Designing a nanobody against the ATP synthase delta subunit

The surface this nanobody covers is built mostly from beta strands and their connecting loops, with a little of a helix alongside. It mixes aromatic and aliphatic side chains with polar groups and exposed backbone. It belongs to the delta subunit of the mitochondrial ATP synthase F(1) complex from Dictyostelium discoideum. Every structure and every effect on binding described here is a computed prediction, not a laboratory measurement.

The target sequence is: SDLLTFSLLSPHQTIYKDKKAQLVTLPGAKGIFGVAKNHVPRIAELKPGVIQINHENGDLEKFFISGGFAFVNPDASCYINTIEAVPIDQLDAEEVKNGLARYTQLYNDAQEENAKAVALIGLETYQQMAFACGVSA

The starting nanobody, 119 residues long, is: EVQLVESGGGLVQPGGSLRLSCAASGRTDGIFVMGWFRQAPGQEREFVALINLNLDIPDYSDSAKGRFTISRDNAKNTVYLQMNSLKPEDTGVYFCAALSGSLLLKMYWGQGTQVTVSS

At the start, the binder's CDR1 and CDR2 loops meet the target around Ser10, Pro11 and His12. Its CDR3 loop covers target Phe69 and its neighbours, while its framework lies against target Ile43, Phe71 and Tyr79. Each step mutates the current lead, meaning the best design so far, and is judged against it. All mutations are in the binder.

Is Leu104Gly, in CDR3 where the leucine rests on target Ile121, a gain or a loss for binding? Seemingly neither: the prediction is a wash, and the starting design remains the current lead. Glycine makes no lasting contact with the target, which suggests that this leucine's contact with the helix contributes little.

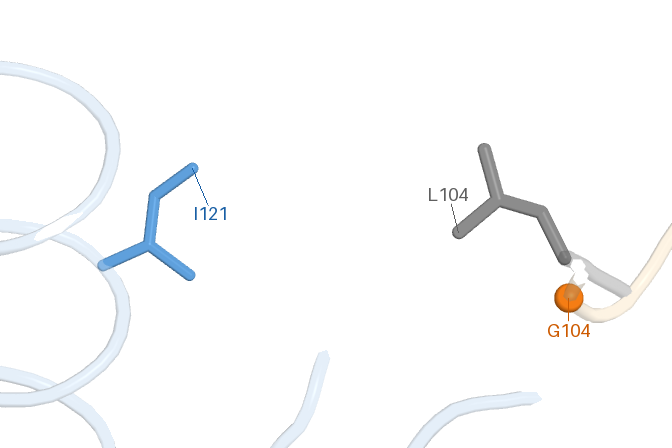
Leu104Gly is shown beside target Ile121, with the old side chain in gray, the new residue in orange and the target in blue. The close-ups each come from a single predicted structure, whose polar contacts are dashed; some don't hold up in repeat predictions, and the text doesn't count them.

Binder Asn52, in CDR2, hydrogen bonds to the backbone of target Ser10 and Pro11. Is Asn52Gln likely to hurt the interaction? Yes, it is predicted to hurt, and it is set aside. Glutamine lies against target Leu9 without those hydrogen bonds, and binder Asn54 loses touch with target His12. New contacts elsewhere, including binder Leu103 with target Val118, do not compensate. The extra methylene probably carries the amide past its backbone partners.

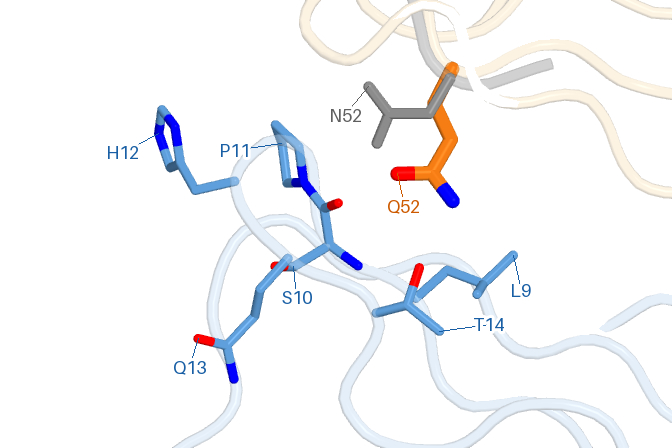
Asn52Gln is shown with the target stretch from Leu9 to Thr14.

What does Asn52Tyr, replacing that same backbone-bonding asparagine, do to affinity for the target? It lowers predicted affinity sharply, and the current lead stays. The variant cannot be placed reliably on the target, so its contacts are unknown. A bulky ring is presumably a poor substitute for a small amide so close to the target's main chain.

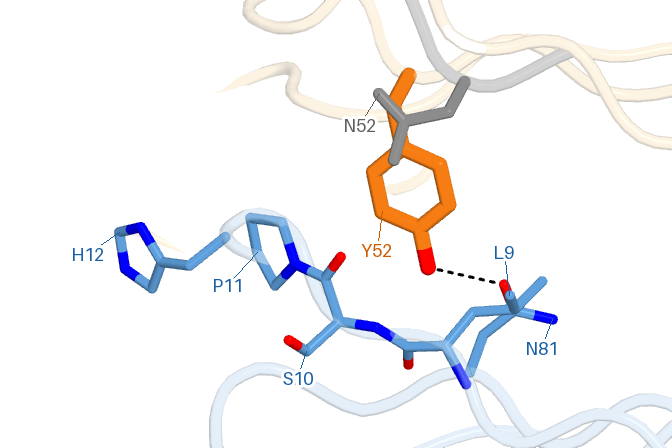
Asn52Tyr is shown among target Leu9, Ser10, Pro11, His12 and Asn81.

Can we order Asn52Ser, which puts a small hydroxyl where the amide meets target Ser10 and Pro11, without worrying about losing binding? No, binding is expected to drop steeply, so Asn52 stays. No trustworthy bound arrangement emerges. Serine can form hydrogen bonds, but it may be too short to reproduce those of asparagine.

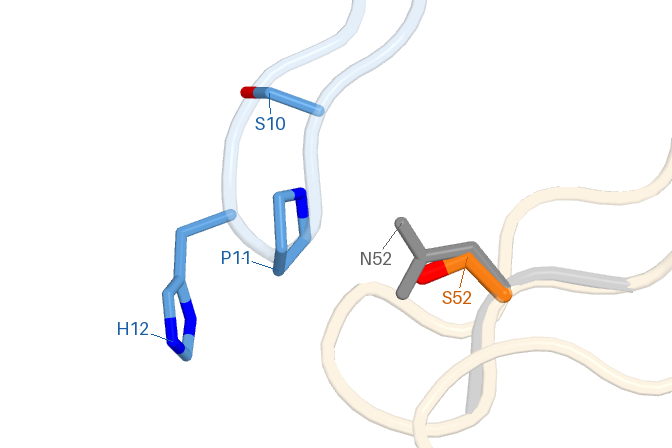
Asn52Ser is laid onto the earlier design's pose beside target Ser10, Pro11 and His12.

In CDR3, binder Leu99 sits against target Phe69 and Asn81. Is Leu99Arg worth synthesizing if the goal is tighter binding? No, it is predicted to bind far worse and is dropped. The binder's position becomes uncertain. One plausible reason is that a charged group is costly to bury against a largely nonpolar patch.

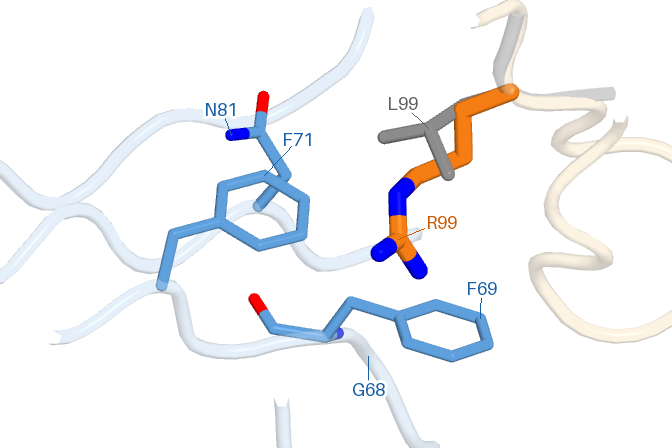
Leu99Arg is laid onto the earlier design's pose near target Gly68, Phe69, Phe71 and Asn81.

Alongside Asn52 and its bonds to target Ser10 and Pro11, binder Asn54 bonds to the Pro11 backbone and touches target His12. Is Asn52Val + Asn54Leu a gain or a loss? The prediction is a large loss, with no dependable complex, and neither mutation is kept. These nonpolar side chains cannot hydrogen bond, which may explain the result, although the share due to Asn54Leu cannot be separated out.

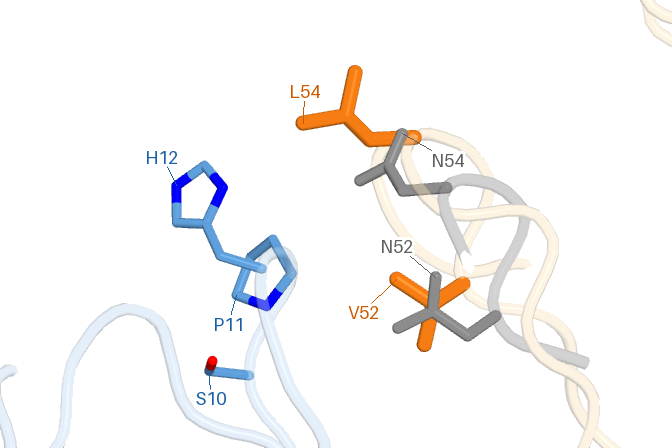
Asn52Val + Asn54Leu is shown against target Ser10, Pro11 and His12.

Binder Leu99 touches target Phe69 and Asn81, while its CDR3 neighbour Leu105 covers target Gly68, Phe69 and Ile83. Is Leu99Tyr + Leu105Trp likely to hurt the interaction? Yes, the modelled interaction suffers badly, and both leucines stay. The variant finds no convincing place on the target. The larger rings may crowd this patch, but either mutation or both could be responsible.

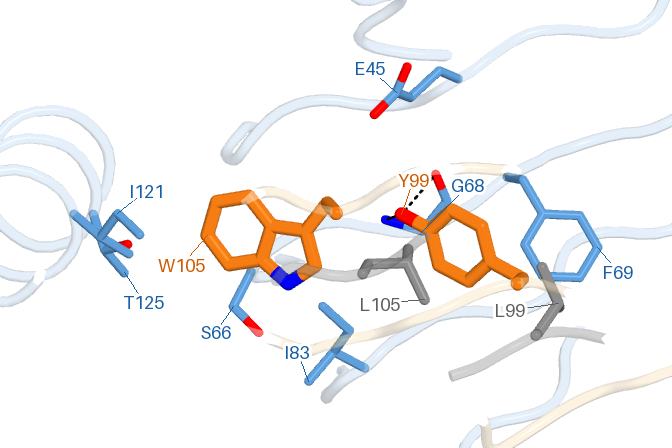
Leu99Tyr + Leu105Trp is shown with target residues including Glu45, Gly68, Phe69, Ile83 and Ile121.

What does Leu104Arg, at the CDR3 leucine that leans on target Ile121, do to affinity? It raises predicted affinity, and this variant becomes the current lead. Arginine only grazes target Ile83 and Ile121, while binder Leu105 gains contact with target Thr82. These contacts do not clearly explain the gain. Since glycine is also tolerated, the position seems not to need a hydrophobic side chain.

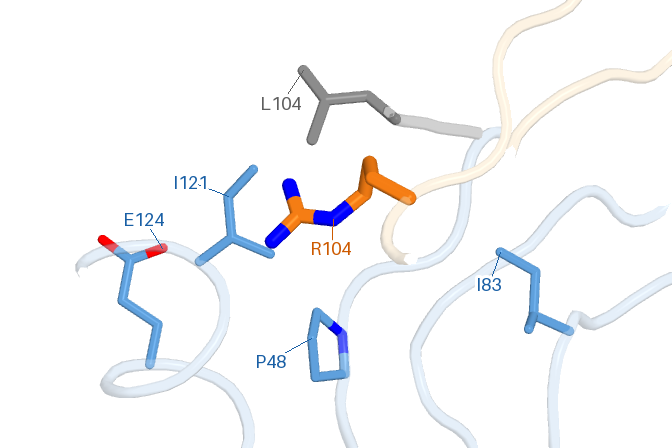
Leu104Arg is shown near target Pro48, Ile83, Ile121 and Glu124.

Binder Leu105 now lies across target Gly68, Phe69, Thr82 and Ile83. Can we order Leu105Ser without fear of losing binding? No, computed binding drops, so the current lead is unchanged. Serine hydrogen bonds to the Gly68 backbone and still touches Phe69 and Ile83, but no longer reaches Thr82. The new bond apparently does not repay the loss of nonpolar bulk.

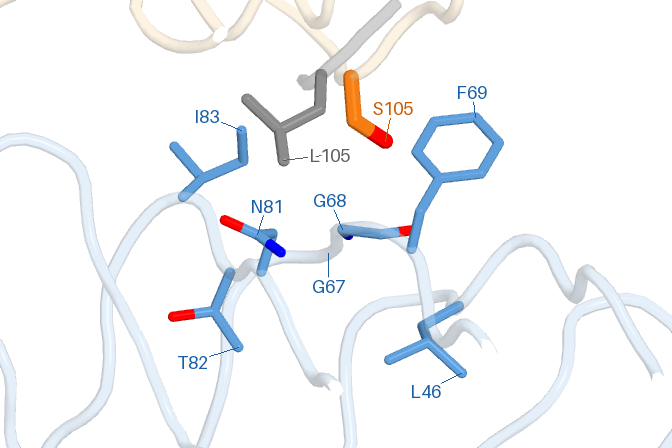
Leu105Ser is shown with target residues including Gly68, Phe69, Thr82 and Ile83.

Is Asn52Met, which gives a flexible nonpolar chain to the position bonded to target Ser10 and Pro11, worth making for tighter binding? No, it is expected to bind much worse and is not carried forward. How it would sit on the target is unresolved. Flexibility is probably no help without an amide to pair with the backbone.

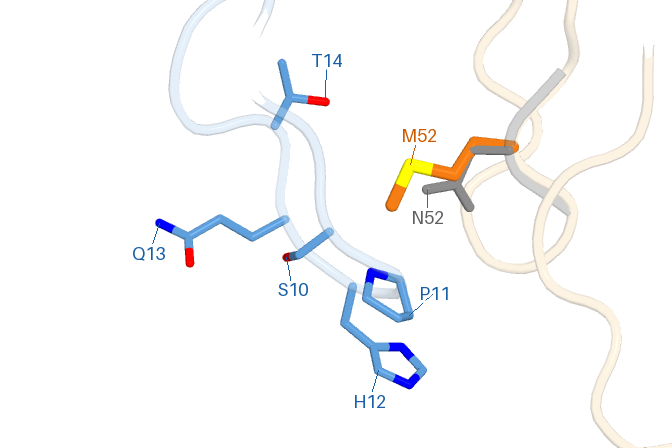
Asn52Met is laid onto the earlier design's pose along target Ser10 to Thr14.

In CDR2, binder Leu55 rests against target His12 and Gln13. Would you call Leu55Phe a gain or a loss? It comes out as a large predicted loss, and leucine is retained. Phenylalanine keeps the contact with His12 but gives up Gln13, and binder Asn54 also parts from His12. The broad, rigid ring may disturb the fit of CDR2 around this target loop.

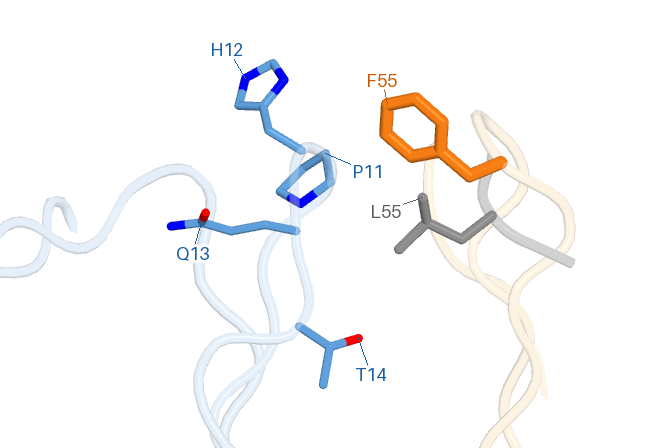
Leu55Phe is shown beside target Pro11, His12, Gln13 and Thr14.

Binder Ile57, in CDR2, only brushes target Thr14 and Lys17, whereas Leu105 covers target Gly68, Phe69, Thr82 and Ile83. Is Ile57Glu + Leu105Met likely to hurt the interaction? No, it is predicted to help, and both mutations join Arg104 in the current lead. Glutamate hydrogen bonds to Thr14, and methionine keeps the leucine's partners while adding target Asn81. A polar partner for threonine and a pliable nonpolar chain over the CDR3 patch both make chemical sense, but neither is tested alone, so the credit belongs to the pair.

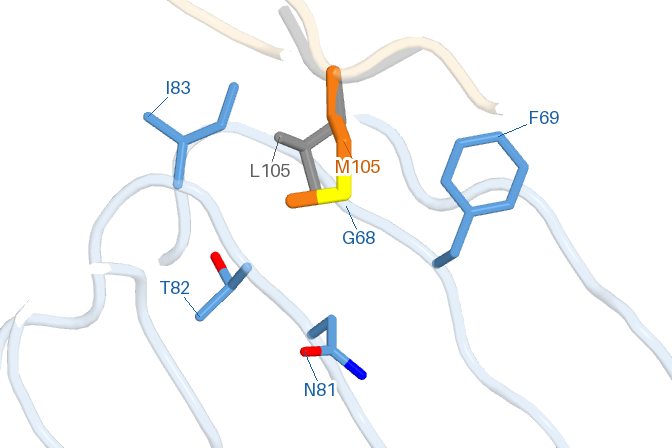
Leu105Met is shown with target Gly68, Phe69, Asn81, Thr82 and Ile83.

Binder Asp59, in CDR2, touches target Tyr79 and sits near another negative charge, target Asp18. What does Asp59Ala do to affinity? It leaves predicted affinity about the same and is not adopted. Alanine lies just within reach of target Lys17 and Tyr79, and binder Leu50 picks up target Leu9. Perhaps the repulsion is mild, or its relief is offset by looser contact with Tyr79.

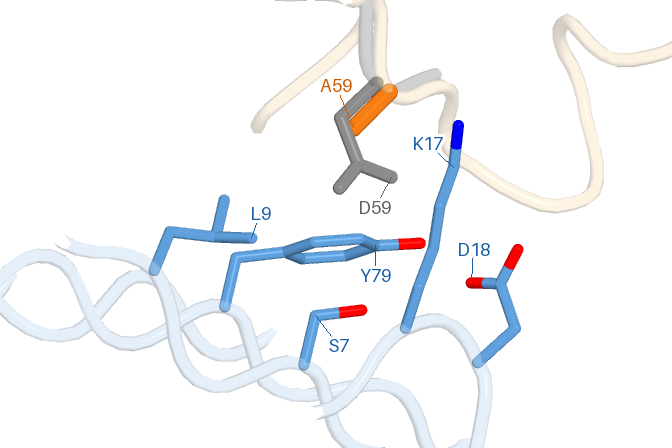
Asp59Ala is shown among target Ser7, Leu9, Lys17, Asp18 and Tyr79.

Can we order Phe32Tyr, at the CDR1 ring that rests on target Pro11, without losing binding? Yes, modelled binding holds about steady, though the current lead stays as it is. Tyrosine sits on Pro11 too, while contacts lapse between binder Asp59 and target Tyr79 and between binder Leu99 and target Phe71. The ring seems to do the same job, with nothing gained from the hydroxyl.

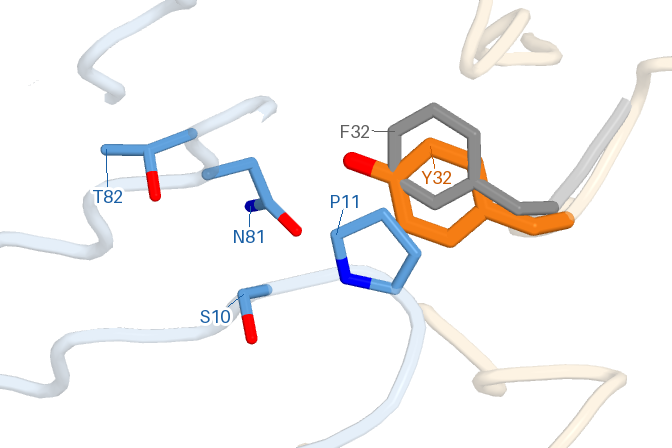
Phe32Tyr is shown near target Ser10, Pro11, Asn81 and Thr82.

In the current lead, Phe32 meets target Pro11, and Leu99 meets target Phe71 and Asn81. Is Phe32Leu + Leu99Gly worth synthesizing for tighter binding? No, its predicted binding is far worse, and it is discarded. Leu32 still touches Pro11, but Gly99 has no stable partner. Binder Asn54 loses its hold on target Pro11 and His12, and binder Asp62 loses a backbone hydrogen bond to target Asp75. Shrinking both side chains may loosen the wider interface, though their separate effects are unknown.

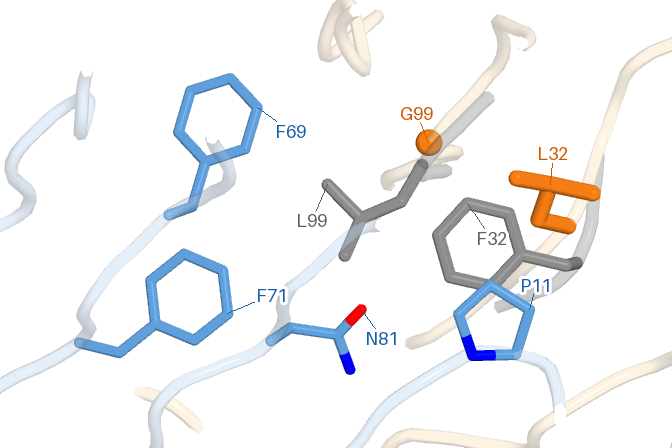
Phe32Leu + Leu99Gly is shown with target Pro11, Phe69, Phe71 and Asn81.

Is Phe32Trp, again replacing the ring on target Pro11, a gain or a loss? It is a predicted gain and enters the current lead. Tryptophan keeps Pro11 and also reaches target Leu9, Ser10, Asn81 and Ile83. Its larger ring system appears to bridge the patches served by CDR2 and CDR3 in a way that phenylalanine and tyrosine do not.

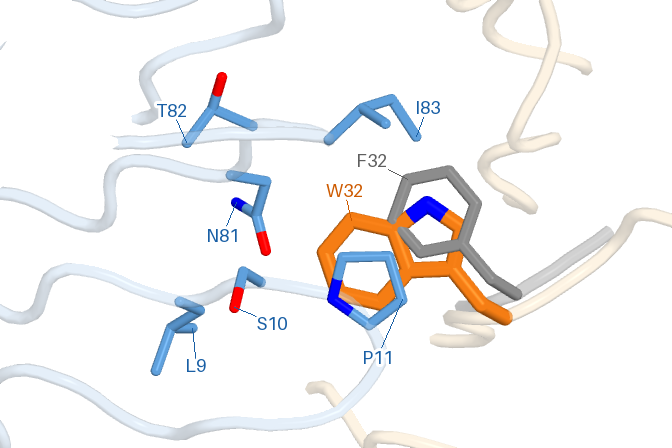
Phe32Trp is shown among target Leu9, Ser10, Pro11, Asn81, Thr82 and Ile83.

Binder Leu50, in CDR2, lies against target Leu9 and Phe71. Is Leu50Pro likely to hurt the interaction? Yes, it is expected to hurt, so leucine stays. Proline touches target Tyr79 instead. Binder Glu57 gains a salt bridge to target Lys17 and binder Asp59 a hydrogen bond to target Ser7, but binder Trp32 loses target Leu9 and Ile83, and binder Tyr60 loses its backbone bond to Tyr79. Proline, which constrains the backbone and lacks an amide hydrogen, may distort this part of the binder.

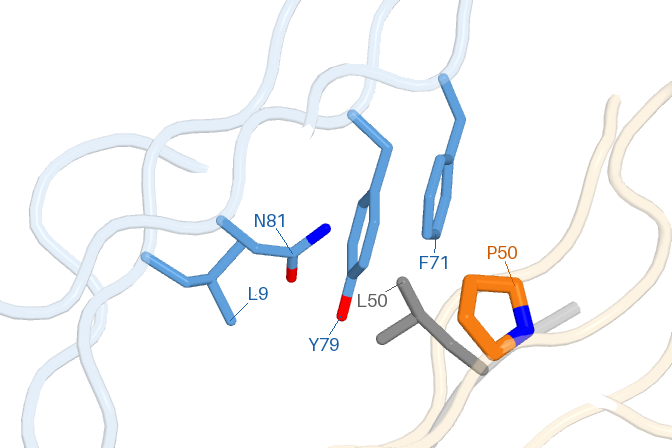
Leu50Pro is shown with target Leu9, Phe71, Tyr79 and Asn81.

What does Asn52Ser do to affinity in the current lead, where the asparagine still bonds to target Ser10 and Pro11? It lowers predicted affinity and is not kept. Serine makes only glancing contact with target Leu9, the backbone bonds are gone, and binder Trp32 slips off target Ile83. The penalty is smaller than in the starting design, so the accumulated mutations may cushion the loss.

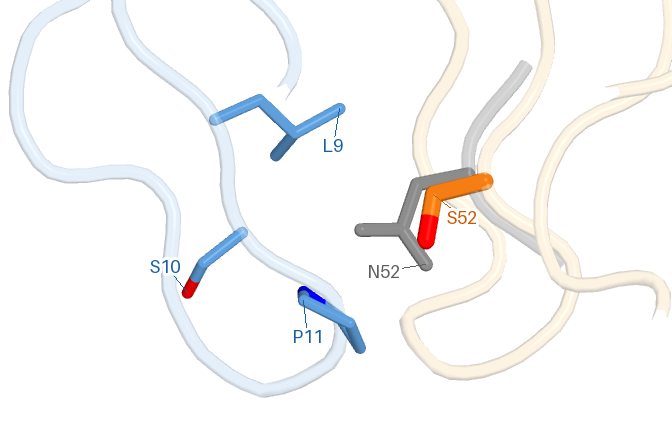
Asn52Ser is shown beside target Leu9, Ser10 and Pro11.

The best design overall carries Phe32Trp + Ile57Glu + Leu104Arg + Leu105Met. It is predicted to bind far better than the start, and its interface is modelled with confidence. In this complex, binder Arg104 forms a salt bridge with target Glu45, a contact not seen when the arginine is first introduced.

Its sequence is: EVQLVESGGGLVQPGGSLRLSCAASGRTDGIWVMGWFRQAPGQEREFVALINLNLDEPDYSDSAKGRFTISRDNAKNTVYLQMNSLKPEDTGVYFCAALSGSLRMKMYWGQGTQVTVSS

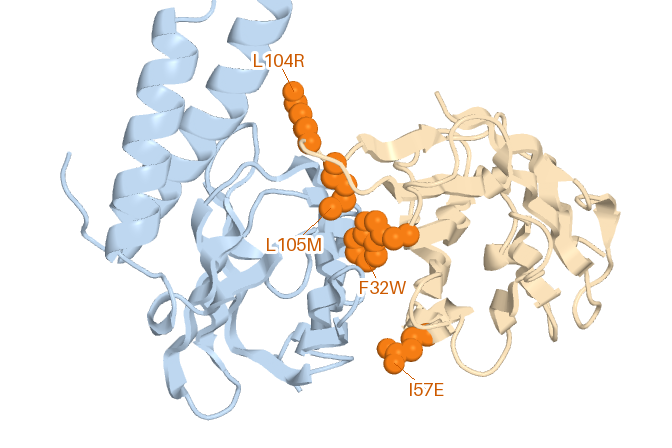
The whole final complex is shown with the target in pale blue, the binder in pale orange and the side chains that differ from the start as orange spheres.

For this target, the predictions favor a precise polar fit at Ser10 and Pro11, combined with nonpolar cover around Phe69, Phe71 and Ile83. The clearest requirement in the binder is Asn52, whose amide pairs with the target backbone and for which every replacement tried fares worse. Leu55 is best kept beside it, as is Asn54, although that residue is changed only in a pair. Position 32 suits an aromatic ring, with tryptophan the best of those tried. Leucine is favored at 50 and 99, and a medium-sized nonpolar chain at 105, where methionine does well in company with Glu57. Position 104 is more forgiving and does best with arginine. Binder Phe37, Phe47, Met107 and Trp109 supply further nonpolar contact, but are untested.

The predictions disfavor proline at binder position 50, phenylalanine at 55, arginine at 99 and serine at 105. They also argue against putting large rings at both 99 and 105, or shrinking 32 and 99 together. A new hydrogen bond or salt bridge appears to be a poor trade on this surface when it costs well-fitted nonpolar contact.